The target is a DUF4280 domain-containing protein from Myroides odoratus.

Target sequence: MKKQTSIPSPSVSEFIVCSGAQCTCTGNPSLFPELRISTHKKYYANAVDKLIATIEDTQFVEGPSPFKTCKHKKGYDKSCLYQPLGFWKVEANADFPSIGERDILTETGTLECVMGGTISIHHHGQVITV

Starting nanobody, numbered sequentially along the chain: QVQLQESGGGLVQAGGSLRLSCAASGSTDSILSMGWYRQAPGKEREQVAGINSRGETRYADSVKGRFTISRDNDTVYLQMNSLKPEDTAVYYCAALALSPGLFLKLERYWGQGTQVTVSS

This is the structural model for those sequences.
Amino acid sequence: MKKQTSIPSPSVSEFIVCSGAQCTCTGNPSLFPELRISTHKKYYANAVDKLIATIEDTQFVEGPSPFKTCKHKKGYDKSCLYQPLGFWKVEANADFPSIGERDILTETGTLECVMGGTISIHHHGQVITV
Amino acid sequence: QVQLQESGGGLVQAGGSLRLSCAASGSTDSILSMGWYRQAPGKEREQVAGINSRGETRYADSVKGRFTISRDNDTVYLQMNSLKPEDTAVYYCAALALSPGLFLKLERYWGQGTQVTVSS
């Protein structure tokens, strides 16, 4: 009599975020600023110029007001006041997948802003090179 | 890409000990972390312990002080002491690894599972 063994499907299958990744914020979902990868210069995705993002990469190429405006702000001044609450959270966080000194960022990443916006990955940044 | 094989499960009296082993094979250089999950009948699968490539460890509150995860090359171990009937479950080895393709992915791979039964 044959006992059936259960082989579970992968519960995580998420694209790696890298240089060129674009983010979106609920405070202004019409803009897609580029994530700045500055926590290391060593680990690359499939292309030599695509640094892998870590959960500690919370700054943007565009600078300190990356989304320009924020609908979550009260009053007349709706300028983006981006301040992250900690680091990115990803679905794989419970397994704390490290790359070098830090944990890797994937496309499921979310990041909260003190103004009430939720930031997420619009495009993971990996590209097909021909 | 990564295959995981658990061993060491069985039947044990409450208060006893077991040591689980999980051998990884295949593309093991791509593994970023390994760990153990468990699933009792009718319950959600839950993380028990994990270890990353830096050697940092993490435990569920329910097993802290009783279980110890360790790693030797591509084999991960779970030493389970002071076992209780509520530890009865199927224990699964898991690995998070970079998976190549058109785009690079992070994937979690699972072993077949090993039954641990703790009798009172």
């Amino acid at each position: 009599m044959k006992k059936q063994t259960s082989i579970p499907s992968p519960s995580v299958s998420e694209f790696i975020v890298c240089s060129g990744a674009q983010c979106t914020c609920t405070g202004n979902p019409s803009l897609f600023p580029e994530l700045r990868i500055s926590t290391h210069k060593k680990y690359y995705a499939n292309a030599v110029d695509k640094l892998i993002a870590t959960i500690e990469d919370t700054q943007f190429v565009e600078g300190p007001s990356p989304f320009k405006t924020c609908k979550h702000k009260k009053g007349y001044d709706k300028s983006c006041l981006y301040q992250p609450l900690g680091f990115w959270k990803v679905e794989a966080n419970a397994d704390f997948p490290s790359i070098g000194e830090r944990d890797i960022l994937t496309e499921t990443g979310t990041l909260e802003c003190v103004m009430g916006g939720t930031i997420s990955i619009h495009h993971h940044g990996q590209v097909i090179t021909v | 890409q990564v295959q995981l094989q658990e061993s060491g499960g069985g039947l044990v009296q409450a208060g006893g000990s077991l040591r689980l082993s999980c051998a990884a094979s295949g593309s093991t250089d791509s593994i970023l972390s390994m760990g153990w999950y468990r699933q009792a009948p009718g319950k959600e699968r839950e993380q028990v312990a994990g270890i990353n490539s830096r050697g940092e460890t993490r435990y569920a509150d329910s097993v802290k002080g009783r279980f110890t995860i360790s790693r030797d090359n591509d084999t991960v171990y779970l030493q389970m002491n002071s076992l209780k009937p509520e530890d009865t479950a199927v224990y699964y080895c898991a690995a998070l690894a970079l998976s190549p393709g058109l785009f690079l992915k992070l994937e979690r791979y699972w072993g077949q599972g090993t039954q641990v039964t703790v009798s009172s």

All structures and binding effects described here are inferred by computation, not observed in experiments.

## G101Q and L104Y

What happens when the binder's CDR3 loop takes two larger side chains, G101Q and L104Y? Predicted binding is weaker. Y104 keeps the leucine's backbone hydrogen bonds to target I16 and Q126 and also reaches A45 and N46, but Q101 finds no steady partner. Elsewhere, hydrogen bonds to target D95 and S98 disappear, which may outweigh the added contact. The starting sequence remains the working design.

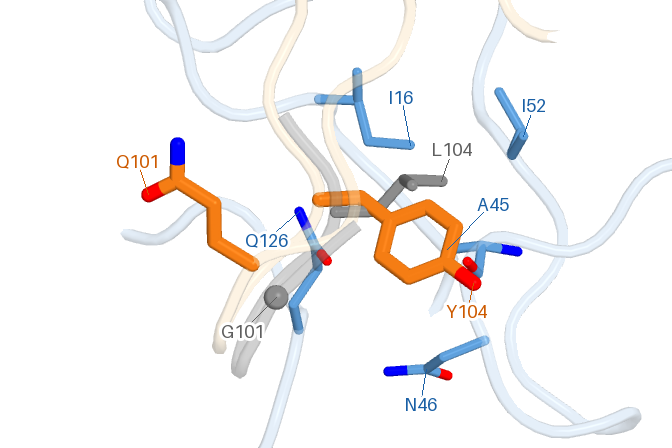
L104Y and G101Q near target I16, A45, N46 and Q126, with old side chains gray, new ones orange and target residues blue. Here and below, any dashes link polar atoms that lie close in one sampled model; the description keeps to bonds found in a majority of the models.

## L32W and F103R

How does the binder fare with L32W in CDR1 and F103R in CDR3? This mutant ranks lower and is set aside. F103 lay against a patch formed by target F15, H124, Q126, V127 and I128, where arginine makes no lasting contact. W32 leaves target P97 and I104 for I99, and the binder shifts position. A charged side chain probably suits the largely nonpolar patch poorly, though either replacement could cause the shift.

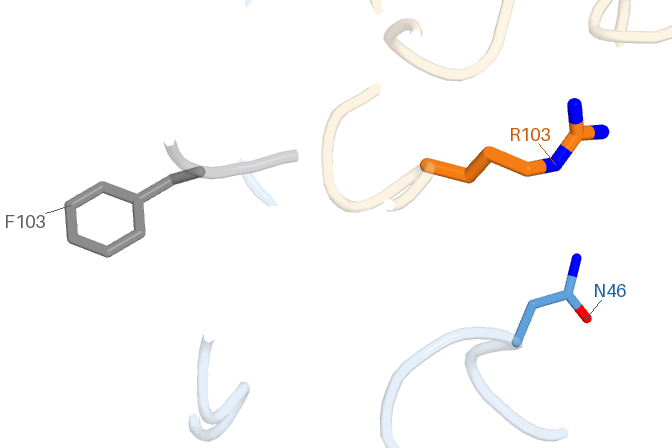
F103R near target N46, with the earlier binder superimposed on the new pose.

## T57L and R58I

Suppose CDR2 becomes more hydrophobic, through T57L and R58I? The pair is predicted to be neutral, and the working design stays. T57 only grazed target F96, while R58 rested on it and hydrogen-bonded to the backbone of target N93. Neither new residue holds a steady contact, which suggests that the old ones contribute little at this stage.

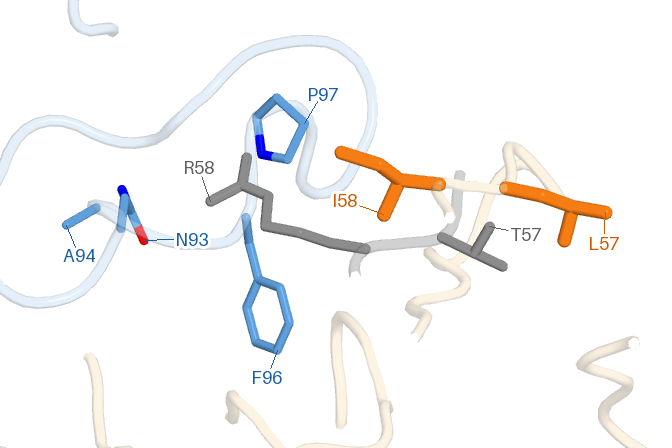
R58I and T57L beside target N93, A94 and F96.

## R54L and F103A

What follows from R54L in CDR2 together with F103A? The change is computed to be unfavorable and is not kept. R54 formed a salt bridge with target D103 and hydrogen bonds to the backbone of E101 and R102; leucine can do neither and simply touches target G100. A103 retains only F15 and Q126 of its target patch. Binder R58 takes over the salt bridge, apparently without making up for these losses.

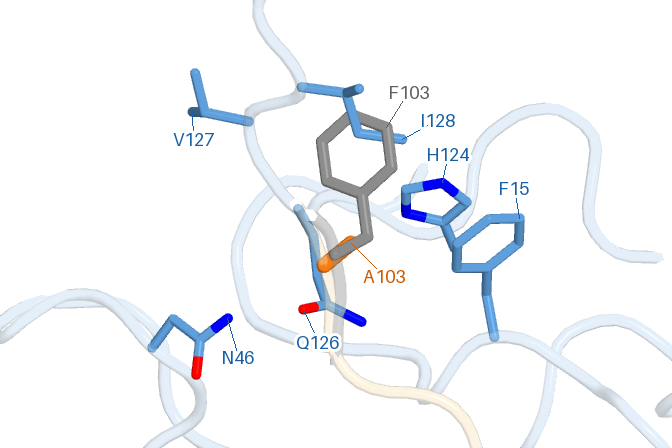
F103A facing target F15, H124, Q126, V127 and I128.

## F103W and L106F

What do F103W and L106F, both adding bulk to CDR3, do to the complex? Predicted binding is far weaker, so neither is adopted. In the working design, F103 covers the patch around target F15, and L106 sits against target P97 and T106. The mutant cannot be placed reliably on the target, so crowding is a plausible cause, but there are no new contacts to confirm it.

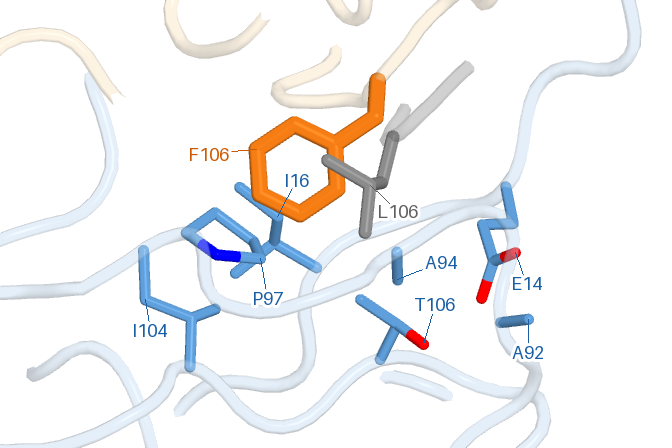
L106F with target E14, P97, I104 and T106.

## G50P and L96H

Where does a mutant with G50P in CDR2 and L96H in CDR3 land? It ranks higher and becomes the working design. G50 hardly reached target F96, whereas proline rests against D95. H96 gives up the leucine's contacts with target V12 and P97, keeps D95 and adds A92. Proline may fill space and stiffen the backbone, and histidine may be a better neighbor for an aspartate, but their shares cannot be separated.

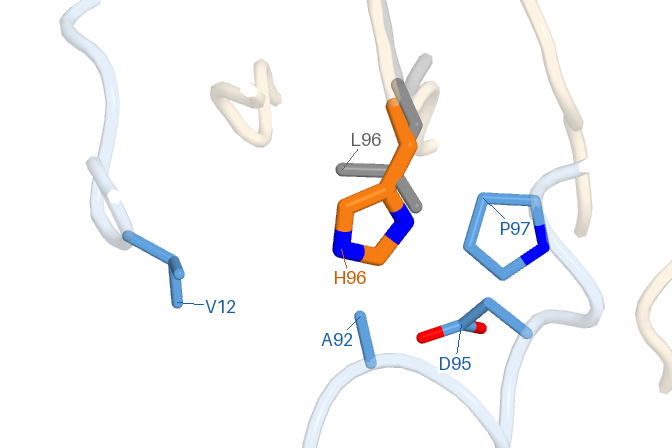
L96H among target V12, A92, D95 and P97.

## L32F and G101R

And if the binder now takes L32F and G101R? The pair is predicted to be strongly deleterious and is dropped. F32 still meets target P97 and I104 but loses S98, while R101 merely brushes target N46. Binder S33 and Q47 also lose hydrogen bonds to target A94 and D95, so the larger ring may unsettle the neighboring polar contacts.

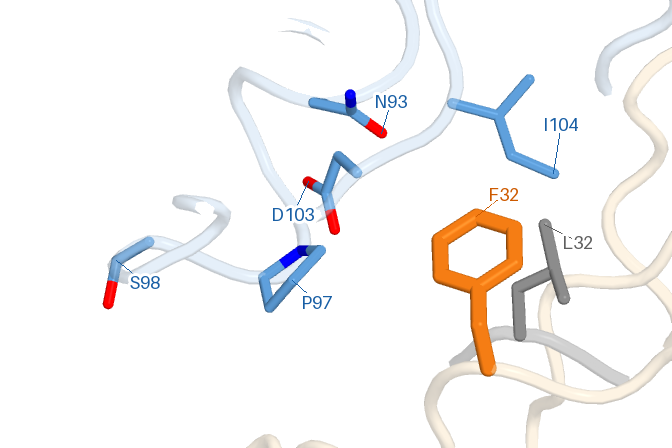
L32F beside target P97, S98 and I104.

## P100R and L104V

How does CDR3 respond to P100R and L104V? Predicted binding is stronger, and both replacements are carried forward. P100 had no steady partner, but arginine hydrogen-bonds to the backbone of target Y44. Valine preserves the leucine's contacts with target I16 and A45 and its backbone bonds to I16 and Q126. The new bond is an appealing explanation, although valine's preference for an extended backbone could also help.

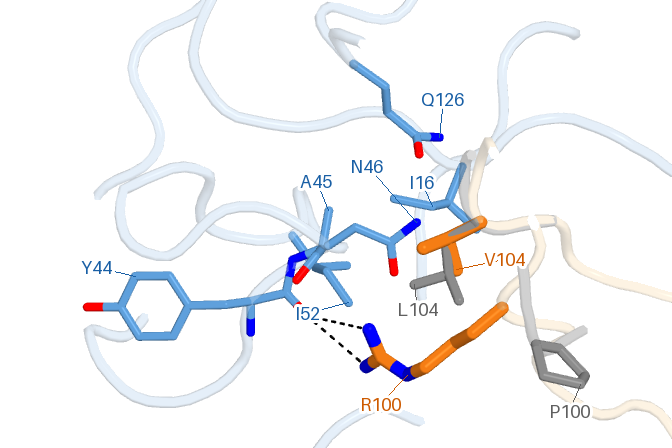
L104V and P100R with target I16, Y44, A45 and Q126.

## R100Q and F103H

What would you expect of R100Q combined with F103H? The mutant ranks lower, leaving the working design unchanged. Q100 loses the bond to target Y44, and the neighboring binder backbone lets go of target N46. H103 keeps target F15 and I128 but not H124, Q126 or V127. A smaller, more polar ring seems to cover this patch less well, though both replacements remove contacts.

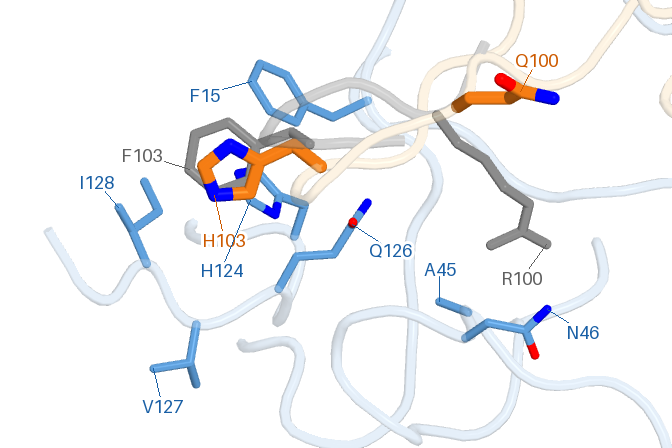
F103H and R100Q near target F15, N46, Q126 and I128.

## L32F and L106F

What if two binder leucines turn aromatic, as L32F and L106F? This is computed to be unfavorable, and both leucines stay. Each phenylalanine loses contact with target P97, and F32 also loses a backbone bond to target S98. Hydrogen bonds to target A94 and D95 go as well. Leucine's branched shape probably fits around this proline better than a broad, flat ring.

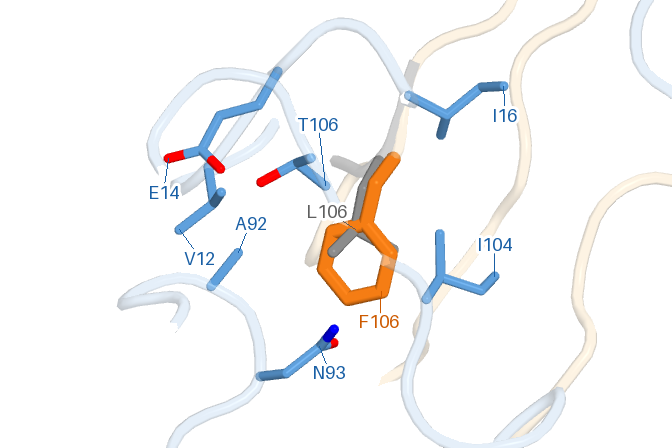
L106F among target E14, I16, I104 and T106.

## L32G and S33G

How does CDR1 behave with glycines, through L32G and S33G? Predicted binding is much weaker, and the mutant is discarded. G32 has no side chain to lay against target P97 and I104. G33 bonds to the backbone of target F96, in place of the serine's bond to D95. Lost packing and a more flexible loop could both contribute.

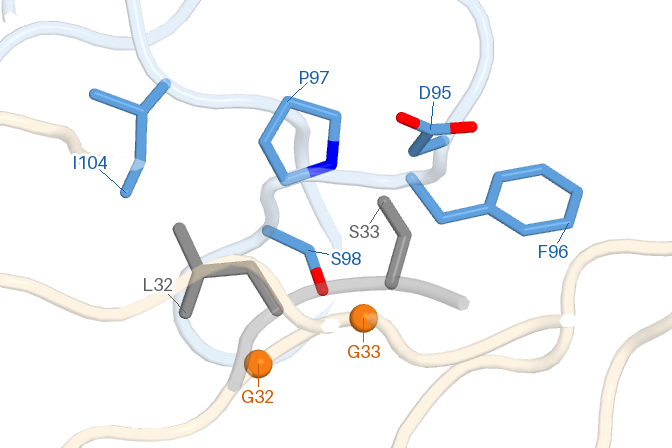
L32G and S33G alongside target D95, F96, P97, S98 and I104.

## P50D and R108F

What comes of pairing P50D with R108F, near the end of CDR3? The mutant ranks far lower and is not retained. D50 keeps contact with target F96 but loses D95, possibly because the two carboxylates repel. F108 maintains backbone pairing with target S11 and V12, yet no longer leans on V12. Binder L32, S33 and Q47 lose contacts too, suggesting a wider disturbance.

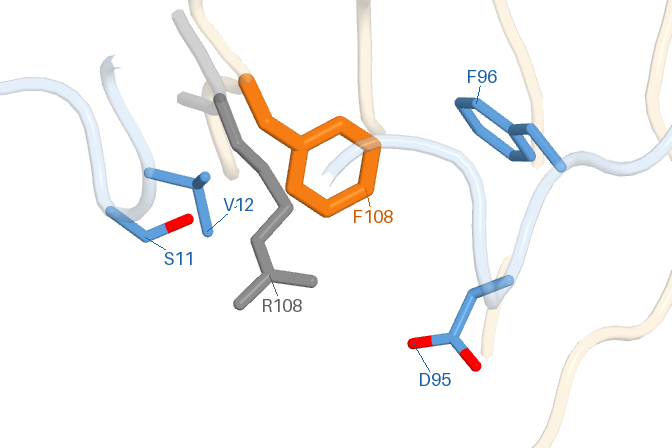
R108F near target S11, V12 and D95.

## L98S and F103L

What is the effect of L98S and F103L in CDR3? Together they are predicted to be strongly deleterious, so the working design stands. L103 reaches target F15, Q126 and I128 but misses H124 and V127. L98 only skimmed target I16, I52, I99 and I104, and serine has no steady contact. These modest losses do not fully explain so large an effect; perhaps L98 also shields the isoleucines or supports the loop.

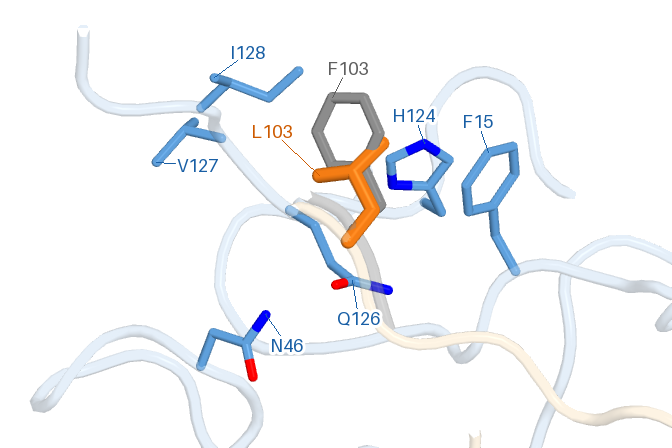
F103L facing target F15, H124, Q126, V127 and I128.

## H96K and R108Q

Which way does the prediction move with H96K and R108Q? The pair is computed to be favorable and joins the working design. Where histidine only lay against the target, lysine forms a salt bridge with D95 and hydrogen bonds to N93 and the backbone of A92. Q108 holds on to target V12 while releasing S11. The new charge pairing plausibly outweighs the hydrogen bonds that binder Y37 and Q47 cease to make with D95, though Q108 may contribute.

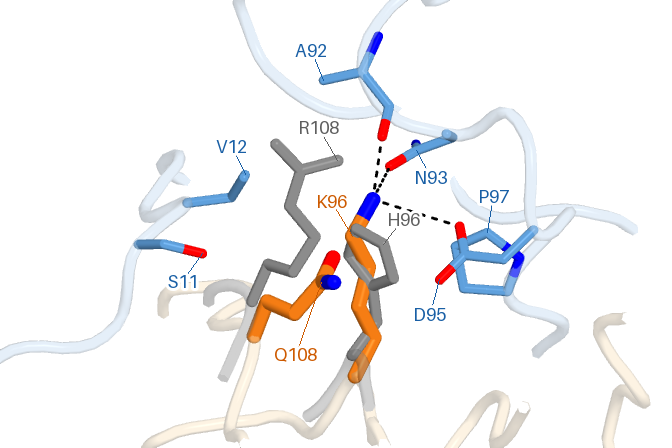
H96K and R108Q with target V12, A92, N93 and D95.

## P50G and L102Q

What happens when P50G restores the original glycine alongside L102Q? Predicted binding is far weaker, and neither replacement is kept. Q102 makes the same contacts as leucine, with target N46 and I128. G50, however, loses target D95 and scarcely reaches F96, while binder S33 and N52 lose their bonds to the backbone of those residues. This points toward the missing proline, without ruling out a cost from glutamine.

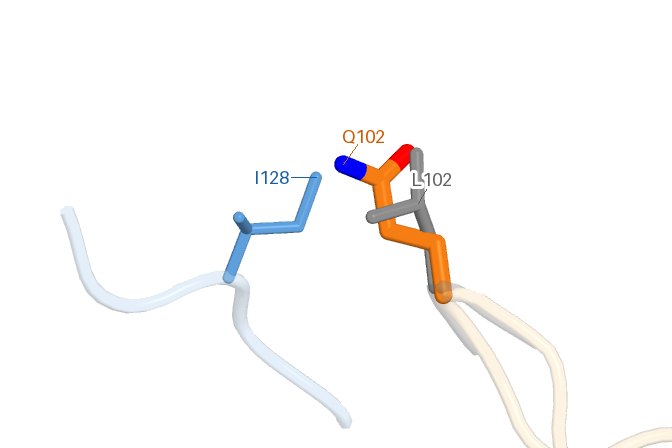
L102Q beside target I128.

## S33A and K96L

How do S33A and K96L, both removing a polar group, compare with the working design? The mutant ranks lower and is set aside. A33 still touches target D95 and P97 but lacks the hydroxyl that bonded to the D95 backbone. L96 regains target V12 at the cost of the lysine's salt bridge and hydrogen bonds. Binder Y37 and Q47 bond to D95 again, which appears to be insufficient compensation.

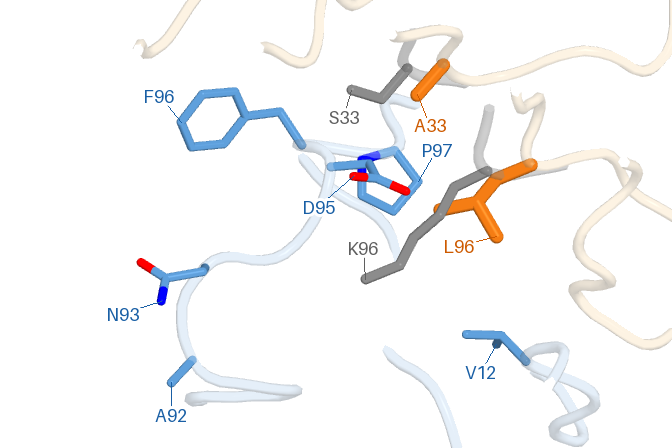
K96L and S33A among target A92, N93, D95 and P97.

## What the target asks of a binder

The best design carries G50P, L96K, P100R, L104V and R108Q relative to the start. It ranks far higher than the starting nanobody, and its interface is predicted with confidence.

Final sequence: QVQLQESGGGLVQAGGSLRLSCAASGSTDSILSMGWYRQAPGKEREQVAPINSRGETRYADSVKGRFTISRDNDTVYLQMNSLKPEDTAVYYCAAKALSRGLFVKLEQYWGQGTQVTVSS

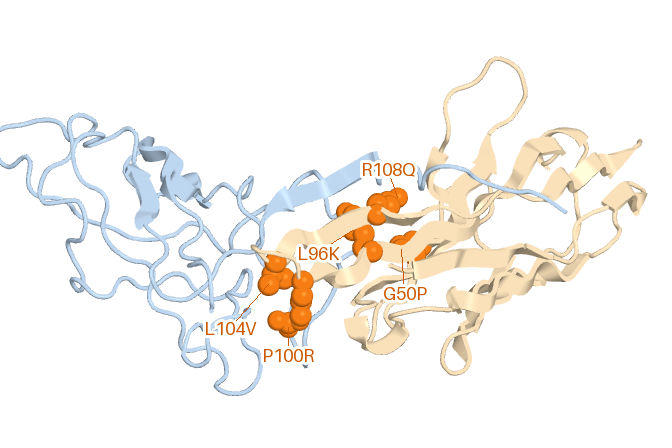
The final complex, with the target pale blue, the binder pale orange and side chains that differ from the start as orange spheres.

The predictions favor a CDR3 whose backbone pairs with target V12, E14 and I16 through binder positions 108, 106 and 104, occupied by glutamine, leucine and valine. They favor phenylalanine at 103 for the patch around target F15 and I128, and leucines at 32 and 106 against target P97.

Around target D95, the preferred binder combination is lysine at 96 for charge pairing, serine at 33 for a hydrogen bond and proline at 50 for close packing. Arginines at 54 and 100 supply long hydrogen-bond donors for the target backbone, with R54 also pairing with target D103.

The predictions disfavor aromatic bulk at binder positions 32 and 106, glycines at 32 and 33, aspartate or glycine at 50, serine at 98, and every alternative tried at 101 and 103. Since all replacements came in pairs, these preferences are inferences, firmest where a position gives the same answer with different partners.